Client: The target is an ASCH domain-containing protein. Its sequence is: MWPRIGGLRTLALGNPGEMRANLNALVLAGVKTATAGLLTDEYATENEELEHVGERLALVDDHDALLGVVEVTGVEVVRFADVPWEFARAEGEGDRSIEEWREGHRRYWTGVGFPVDDDSQVVCIRFRLVSAGDGGIATGDLGT

My starting design is an 83-residue minibinder: MYRAFMERAEALREEFEAIREAGKDDERFEEAFKRIERRLRQLERAIRNREDPARIEKALDDYEEVLSVLYDDVYNGDELYYR

Where does it sit?

Consultant: Its second and third helices lie against the target helix carrying Arg107 and the following loop, Gly113 to Pro115, while its tail reaches toward target Met19. All structures and outcomes here are computed predictions, with no laboratory measurement behind them.

Client: The first trial swaps binder Arg35 to Leu. What happens?

Consultant: It is predicted to impair binding severely. Leucine still touches target Phe114 and adds Gly113, but cannot make arginine's hydrogen bond to the target's Val112 backbone, a likely cause. Binder Glu79 also loses its hydrogen bond to target Asn15.

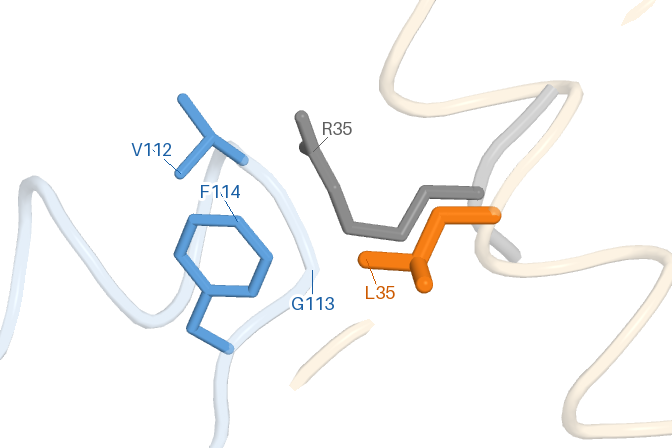
Arg35 to Leu, with the old side chain gray, the new one orange, and target Val112, Gly113 and Phe114 blue. The close-ups each come from a single predicted structure, whose polar contacts are dashed; a bond that most other predictions lack is treated as absent in the text.

Client: What about Arg35 to Phe, Asp73 to Leu and Tyr82 to Phe?

Consultant: The modelled interaction gets far weaker, with no reliable placement of the binder. These side chains can supply neither the hydrogen bond to target Val112 nor Asp73's salt bridge with target Arg107, though the blame cannot be divided.

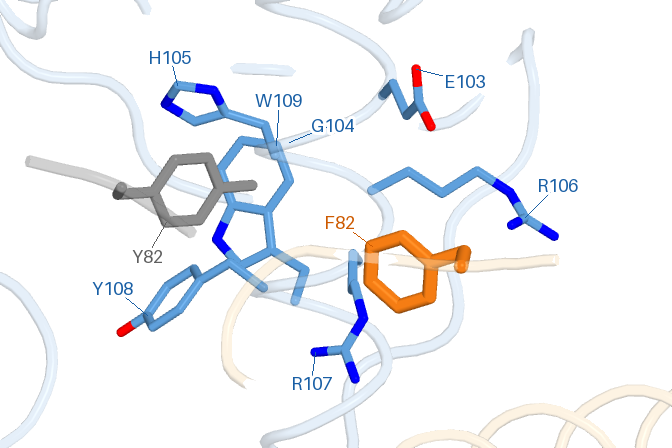
Tyr82 to Phe, overlaid on the earlier pose, near target Arg107 and Tyr108.

Client: And Arg39 to His, Asp62 to Met and Leu70 to Met?

Consultant: Together they are predicted to diminish binding greatly. Originally, Arg39 pairs with target Asp41, binder Asp62 rests on target Pro115, and Leu70 grazes target Gly111. The new contacts are too uncertain to interpret.

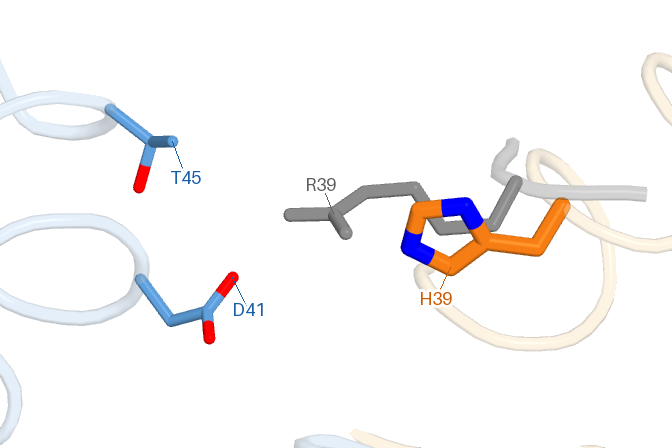
Arg39 to His beside target Asp41 and Thr45.

Client: Next is Arg35 to Tyr, Glu65 to Ser and Leu70 to Val.

Consultant: This trial makes the modelled interaction much weaker. Tyrosine hydrogen-bonds to target Asp41 instead of Val112, serine gives up a salt bridge with target Arg106, and valine only brushes the surface. Binder Val69 also leaves target Gly111, and Glu79 loses target Asn15. The new hydrogen bond apparently cannot compensate.

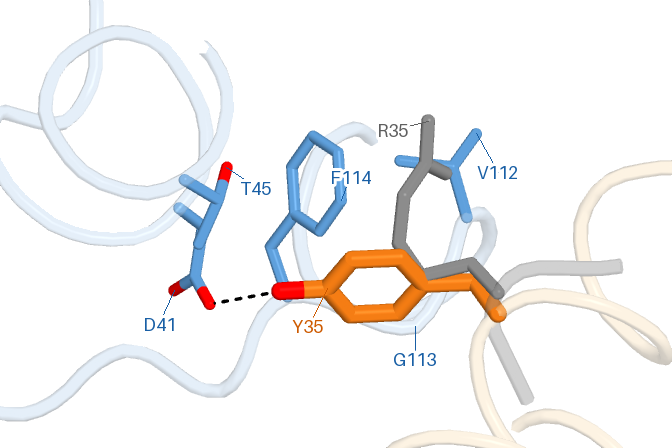
Arg35 to Tyr with target Asp41, Val112 and Phe114.

Client: What does Asp73 to Ser do alone?

Consultant: It is predicted to impair binding sharply, leaving no dependable pose. Neutral serine cannot replace aspartate's salt bridge with target Arg107, which suggests that this charge pair is an anchor.

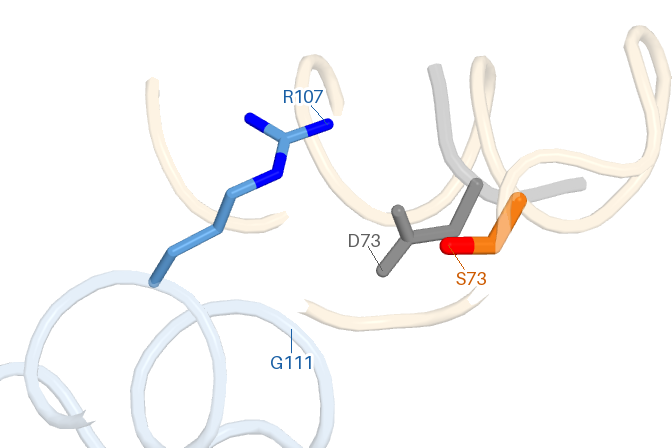
Asp73 to Ser near target Arg107 and Gly111.

Client: How about Asp73 to Leu, Tyr82 to Phe and Arg83 to Met?

Consultant: Again the modelled interaction gets far weaker, and the pose is unresolved. Arg83 starts out only skimming target Leu26 and Glu93. Losing the Asp73 salt bridge could be explanation enough, so this says little about the tail.

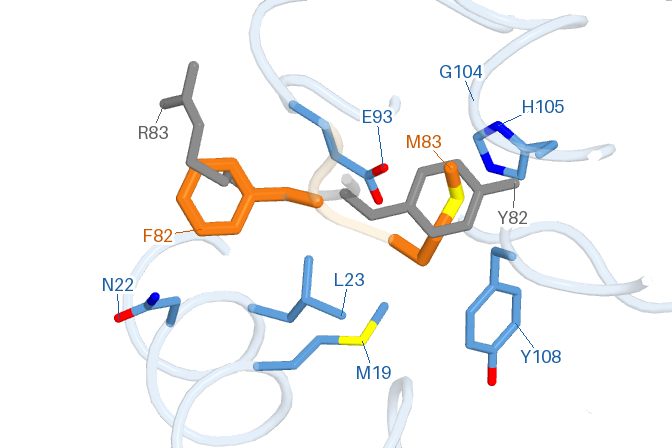
Tyr82 to Phe and Arg83 to Met among target Met19, Glu93 and Tyr108.

Client: And Arg39 to Gly, Glu65 to Ile and Leu70 to Phe?

Consultant: That set is predicted to diminish binding heavily. It removes the partners of target Asp41 and Arg106, and glycine may loosen the binder's helix, but there is no trustworthy pose to check against.

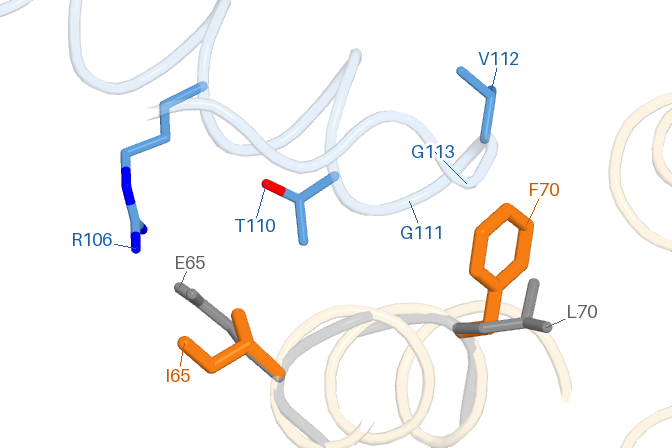
Glu65 to Ile and Leu70 to Phe, overlaid on the earlier pose, by target Arg106, Thr110 and Gly111.

Client: What happens with Glu27 to Ile?

Consultant: This swap is predicted to boost binding. Glutamate sits close to the target's Asp62, another negative charge, whereas isoleucine lies against target Pro16. It probably helps by replacing repulsion with a nonpolar contact. This design becomes the baseline.

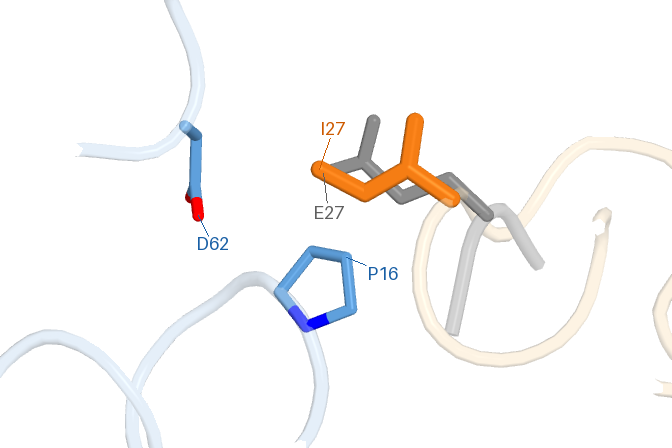
Glu27 to Ile beside target Pro16 and Asp62.

Client: From that baseline, what about Ala32 to Gly, Lys58 to Arg and Leu80 to Phe?

Consultant: The modelled interaction gets weaker. Glycine loses most of alanine's contact with target Val112, Arg58 drops a faint contact with target Asp117, and Phe80 only just reaches target Met19. Binder Tyr63 gains packing against target Gly113, but perhaps too little to offset the missing methyl group.

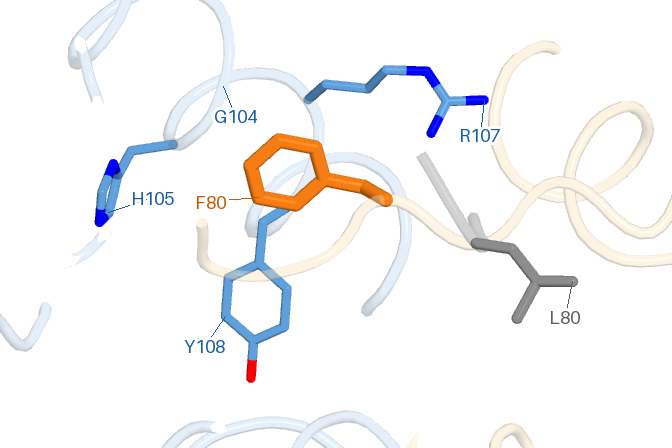
Leu80 to Phe, with the old binder overlaid on the new pose, near target Arg107 and Tyr108.

Client: And Arg39 to Ser, Val66 to Leu and Tyr82 to Phe?

Consultant: These are predicted to impair binding greatly. They alter the residues meeting target Asp41, Gly113, Pro115 and Met19 all at once, and without a credible pose the cause stays open.

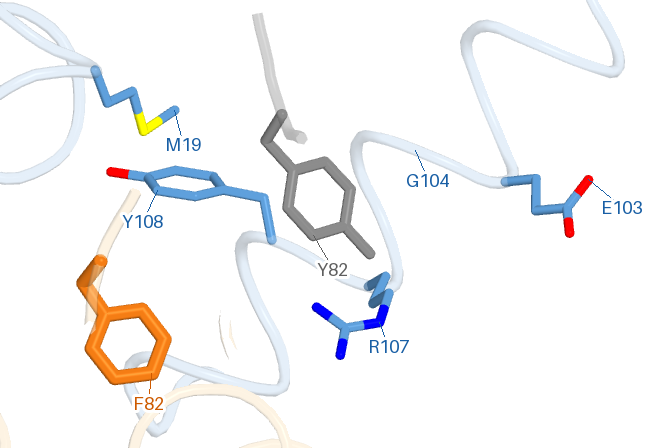
Tyr82 to Phe, overlaid on the earlier pose, beside target Met19 and Tyr108.

Client: Next come Glu65 to Ser, Val69 to Leu and Tyr82 to Arg.

Consultant: The modelled interaction becomes much weaker, and the binder's position is uncertain. Val69 nestles against target Arg107, Thr110 and Gly111, where leucine may fit poorly. Losing the bridge to target Arg106, or bringing a charge toward target Met19, could also contribute.

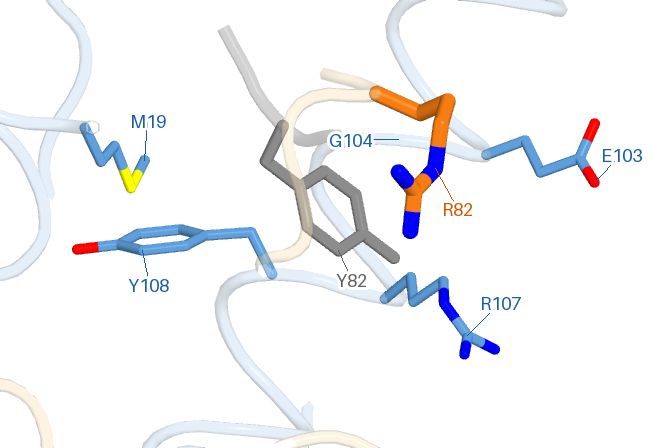
Tyr82 to Arg near target Met19, Arg107 and Tyr108.

Client: Does Arg39 to Lys change anything?

Consultant: Predicted binding is essentially unchanged. Lysine keeps the charge but makes no lasting contact, so the salt bridge with target Asp41 looks dispensable. The baseline keeps arginine.

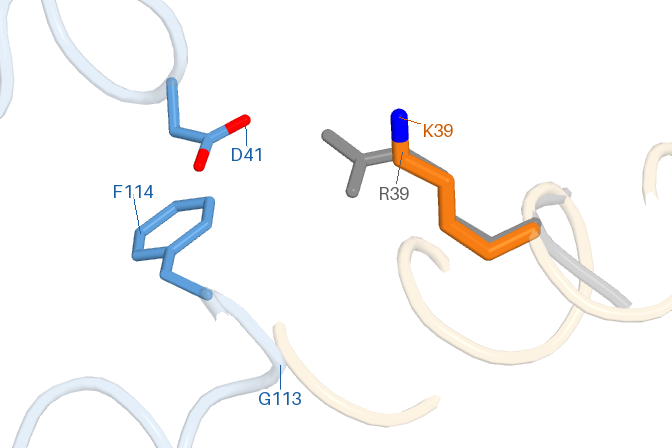
Arg39 to Lys with target Asp41, Gly113 and Phe114.

Client: What about Asp72 to Pro, Asp73 to Arg and Glu79 to Trp?

Consultant: The combination is predicted to diminish binding drastically, and no clear pose emerges. Asp72 and Glu79 make little or no contact in the baseline. The likely problems are a positive charge facing target Arg107 and a proline disrupting the binder's helix.

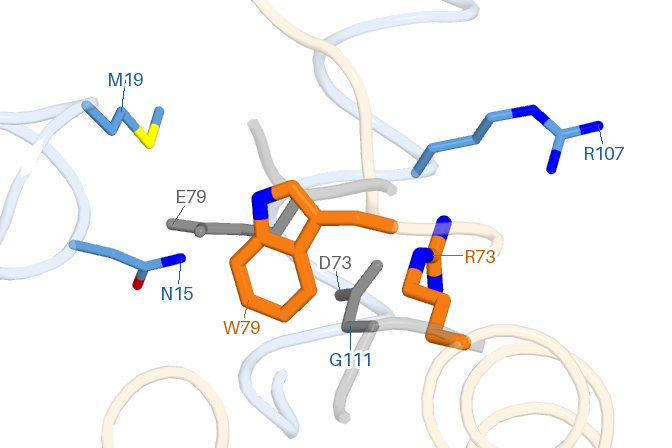
Asp73 to Arg and Glu79 to Trp near target Asn15, Met19 and Arg107.

Client: And Leu70 to Val by itself?

Consultant: Here the modelled interaction gets weaker. Valine touches target Gly111 more fully than leucine does, so the contacts don't explain the result.

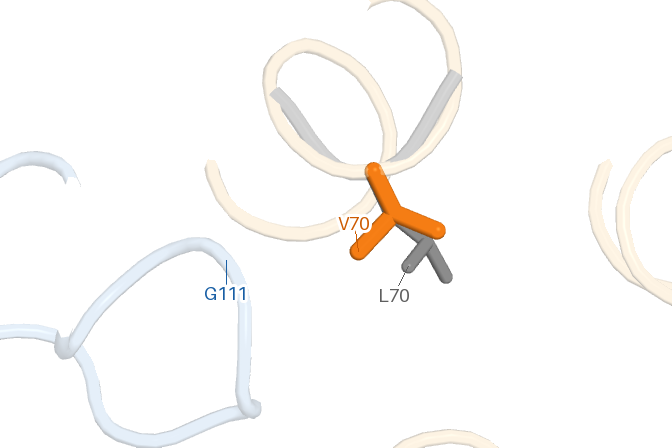
Leu70 to Val beside target Gly111.

Client: How do Ile27 to Glu, Ile36 to Tyr and Val69 to Ile fare?

Consultant: They are predicted to impair binding severely, with no settled pose. The glutamate reverses the earlier gain, and the larger side chains may crowd the target around Gly113 and Gly111, where Ile36 and Val69 sit.

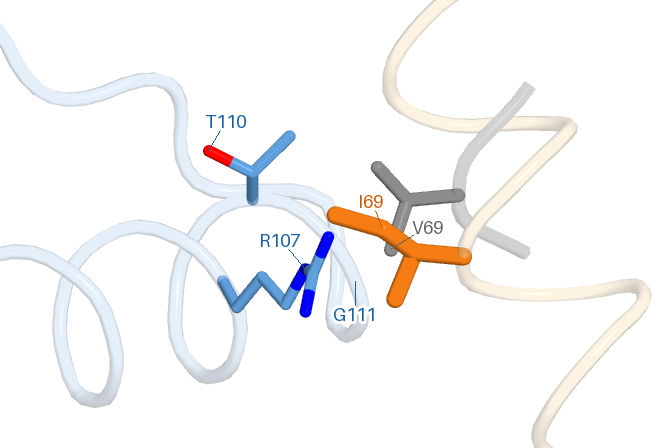
Val69 to Ile with target Arg107, Thr110 and Gly111.

Client: What about Val66 to Ile, Tyr81 to Lys and Tyr82 to Phe?

Consultant: The modelled interaction gets stronger, and all three enter the baseline. Ile66 keeps target Gly113 and trades Pro115 for Thr110. Phe82 shifts from target Met19 to Leu23 and Glu93, while position 81 has no stable contact either way. Binder Arg39 picks up target Pro115 as binder Tyr63 loses both that contact and its hydrogen bond to Gly113. Better nonpolar fit is plausible, but no single swap can be credited.

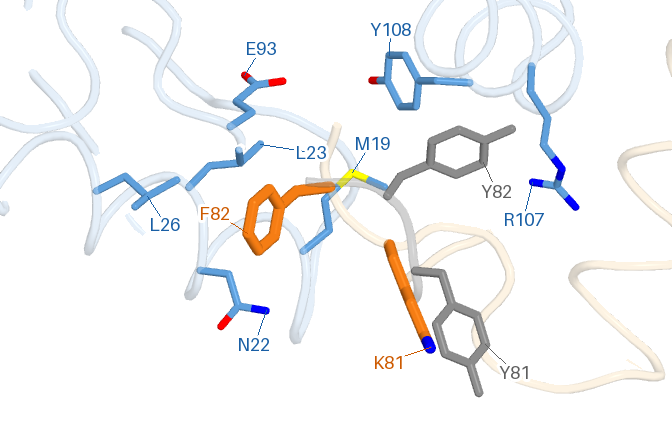
Tyr82 to Phe and Tyr81 to Lys near target Met19, Leu23 and Glu93.

Client: And Glu65 to Asp, Leu80 to Pro and Phe82 to Tyr?

Consultant: This trial is predicted to improve binding, and its swaps are kept. The shorter Asp65 loses the salt bridge with target Arg106, but Pro80 settles against target Met19, which leucine only grazes, and Tyr82 adds target Asn22 and Leu26. Binder Asp78, Glu79 and Lys81 gain hydrogen bonds to target Arg107, Asn15 and Asn22, respectively. Proline may stiffen the tail in a useful shape, though its effect is not isolated.

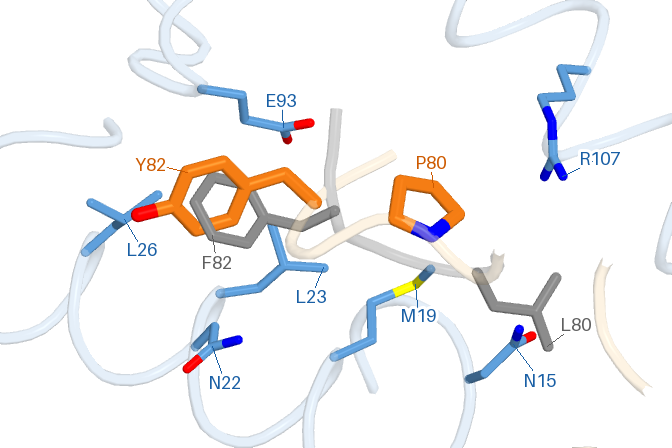
Phe82 to Tyr and Leu80 to Pro among target Met19, Asn22, Leu23 and Leu26.

Client: Which design is best overall?

Consultant: That one, with predicted binding far stronger than at the start. It carries Glu27 to Ile, Glu65 to Asp, Val66 to Ile, Leu80 to Pro and Tyr81 to Lys. Its sequence is: MYRAFMERAEALREEFEAIREAGKDDIRFEEAFKRIERRLRQLERAIRNREDPARIEKALDDYEDILSVLYDDVYNGDEPKYR

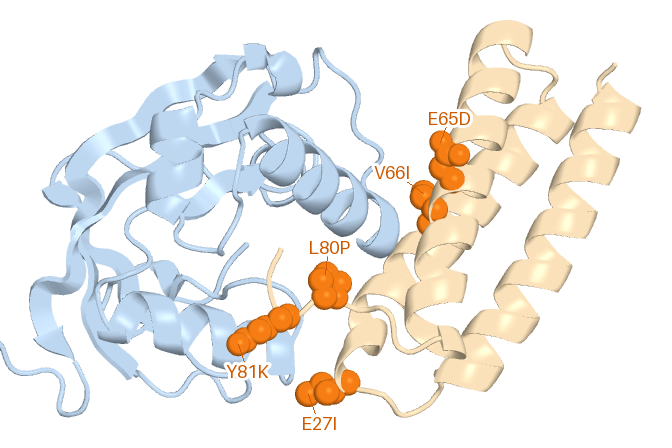
The final complex, with the target pale blue, the binder pale orange, and side chains that differ from the start as orange spheres.

Client: So what does this target want from a binder?

Consultant: The predictions favor two polar anchors: Arg35 donating a hydrogen bond to the target's Val112 backbone, and an acidic Asp73 facing target Arg107. They also favor a nonpolar residue at binder position 27, against target Pro16. Single swaps support all three.

Other preferences rest on combined swaps and are less certain. Binder Ala32, Ile36, Ile66 and Val69 give compact aliphatic cover over target Thr110 to Gly113. In the tail, Pro80 meets target Met19, and an aromatic ring at 82 meets target Leu23. Binder Arg83 ends up against target His105 and Tyr108, hydrogen-bonded to target Thr35, Ala36 and Glu93.

The salt bridges to target Asp41 and Arg106 appear optional. The predictions argue against removing either anchor, placing an acid near target Asp62, shortening binder Leu70 to valine and, more tentatively, enlarging binder positions 36 and 69 or putting glycine or proline into the contacting helices.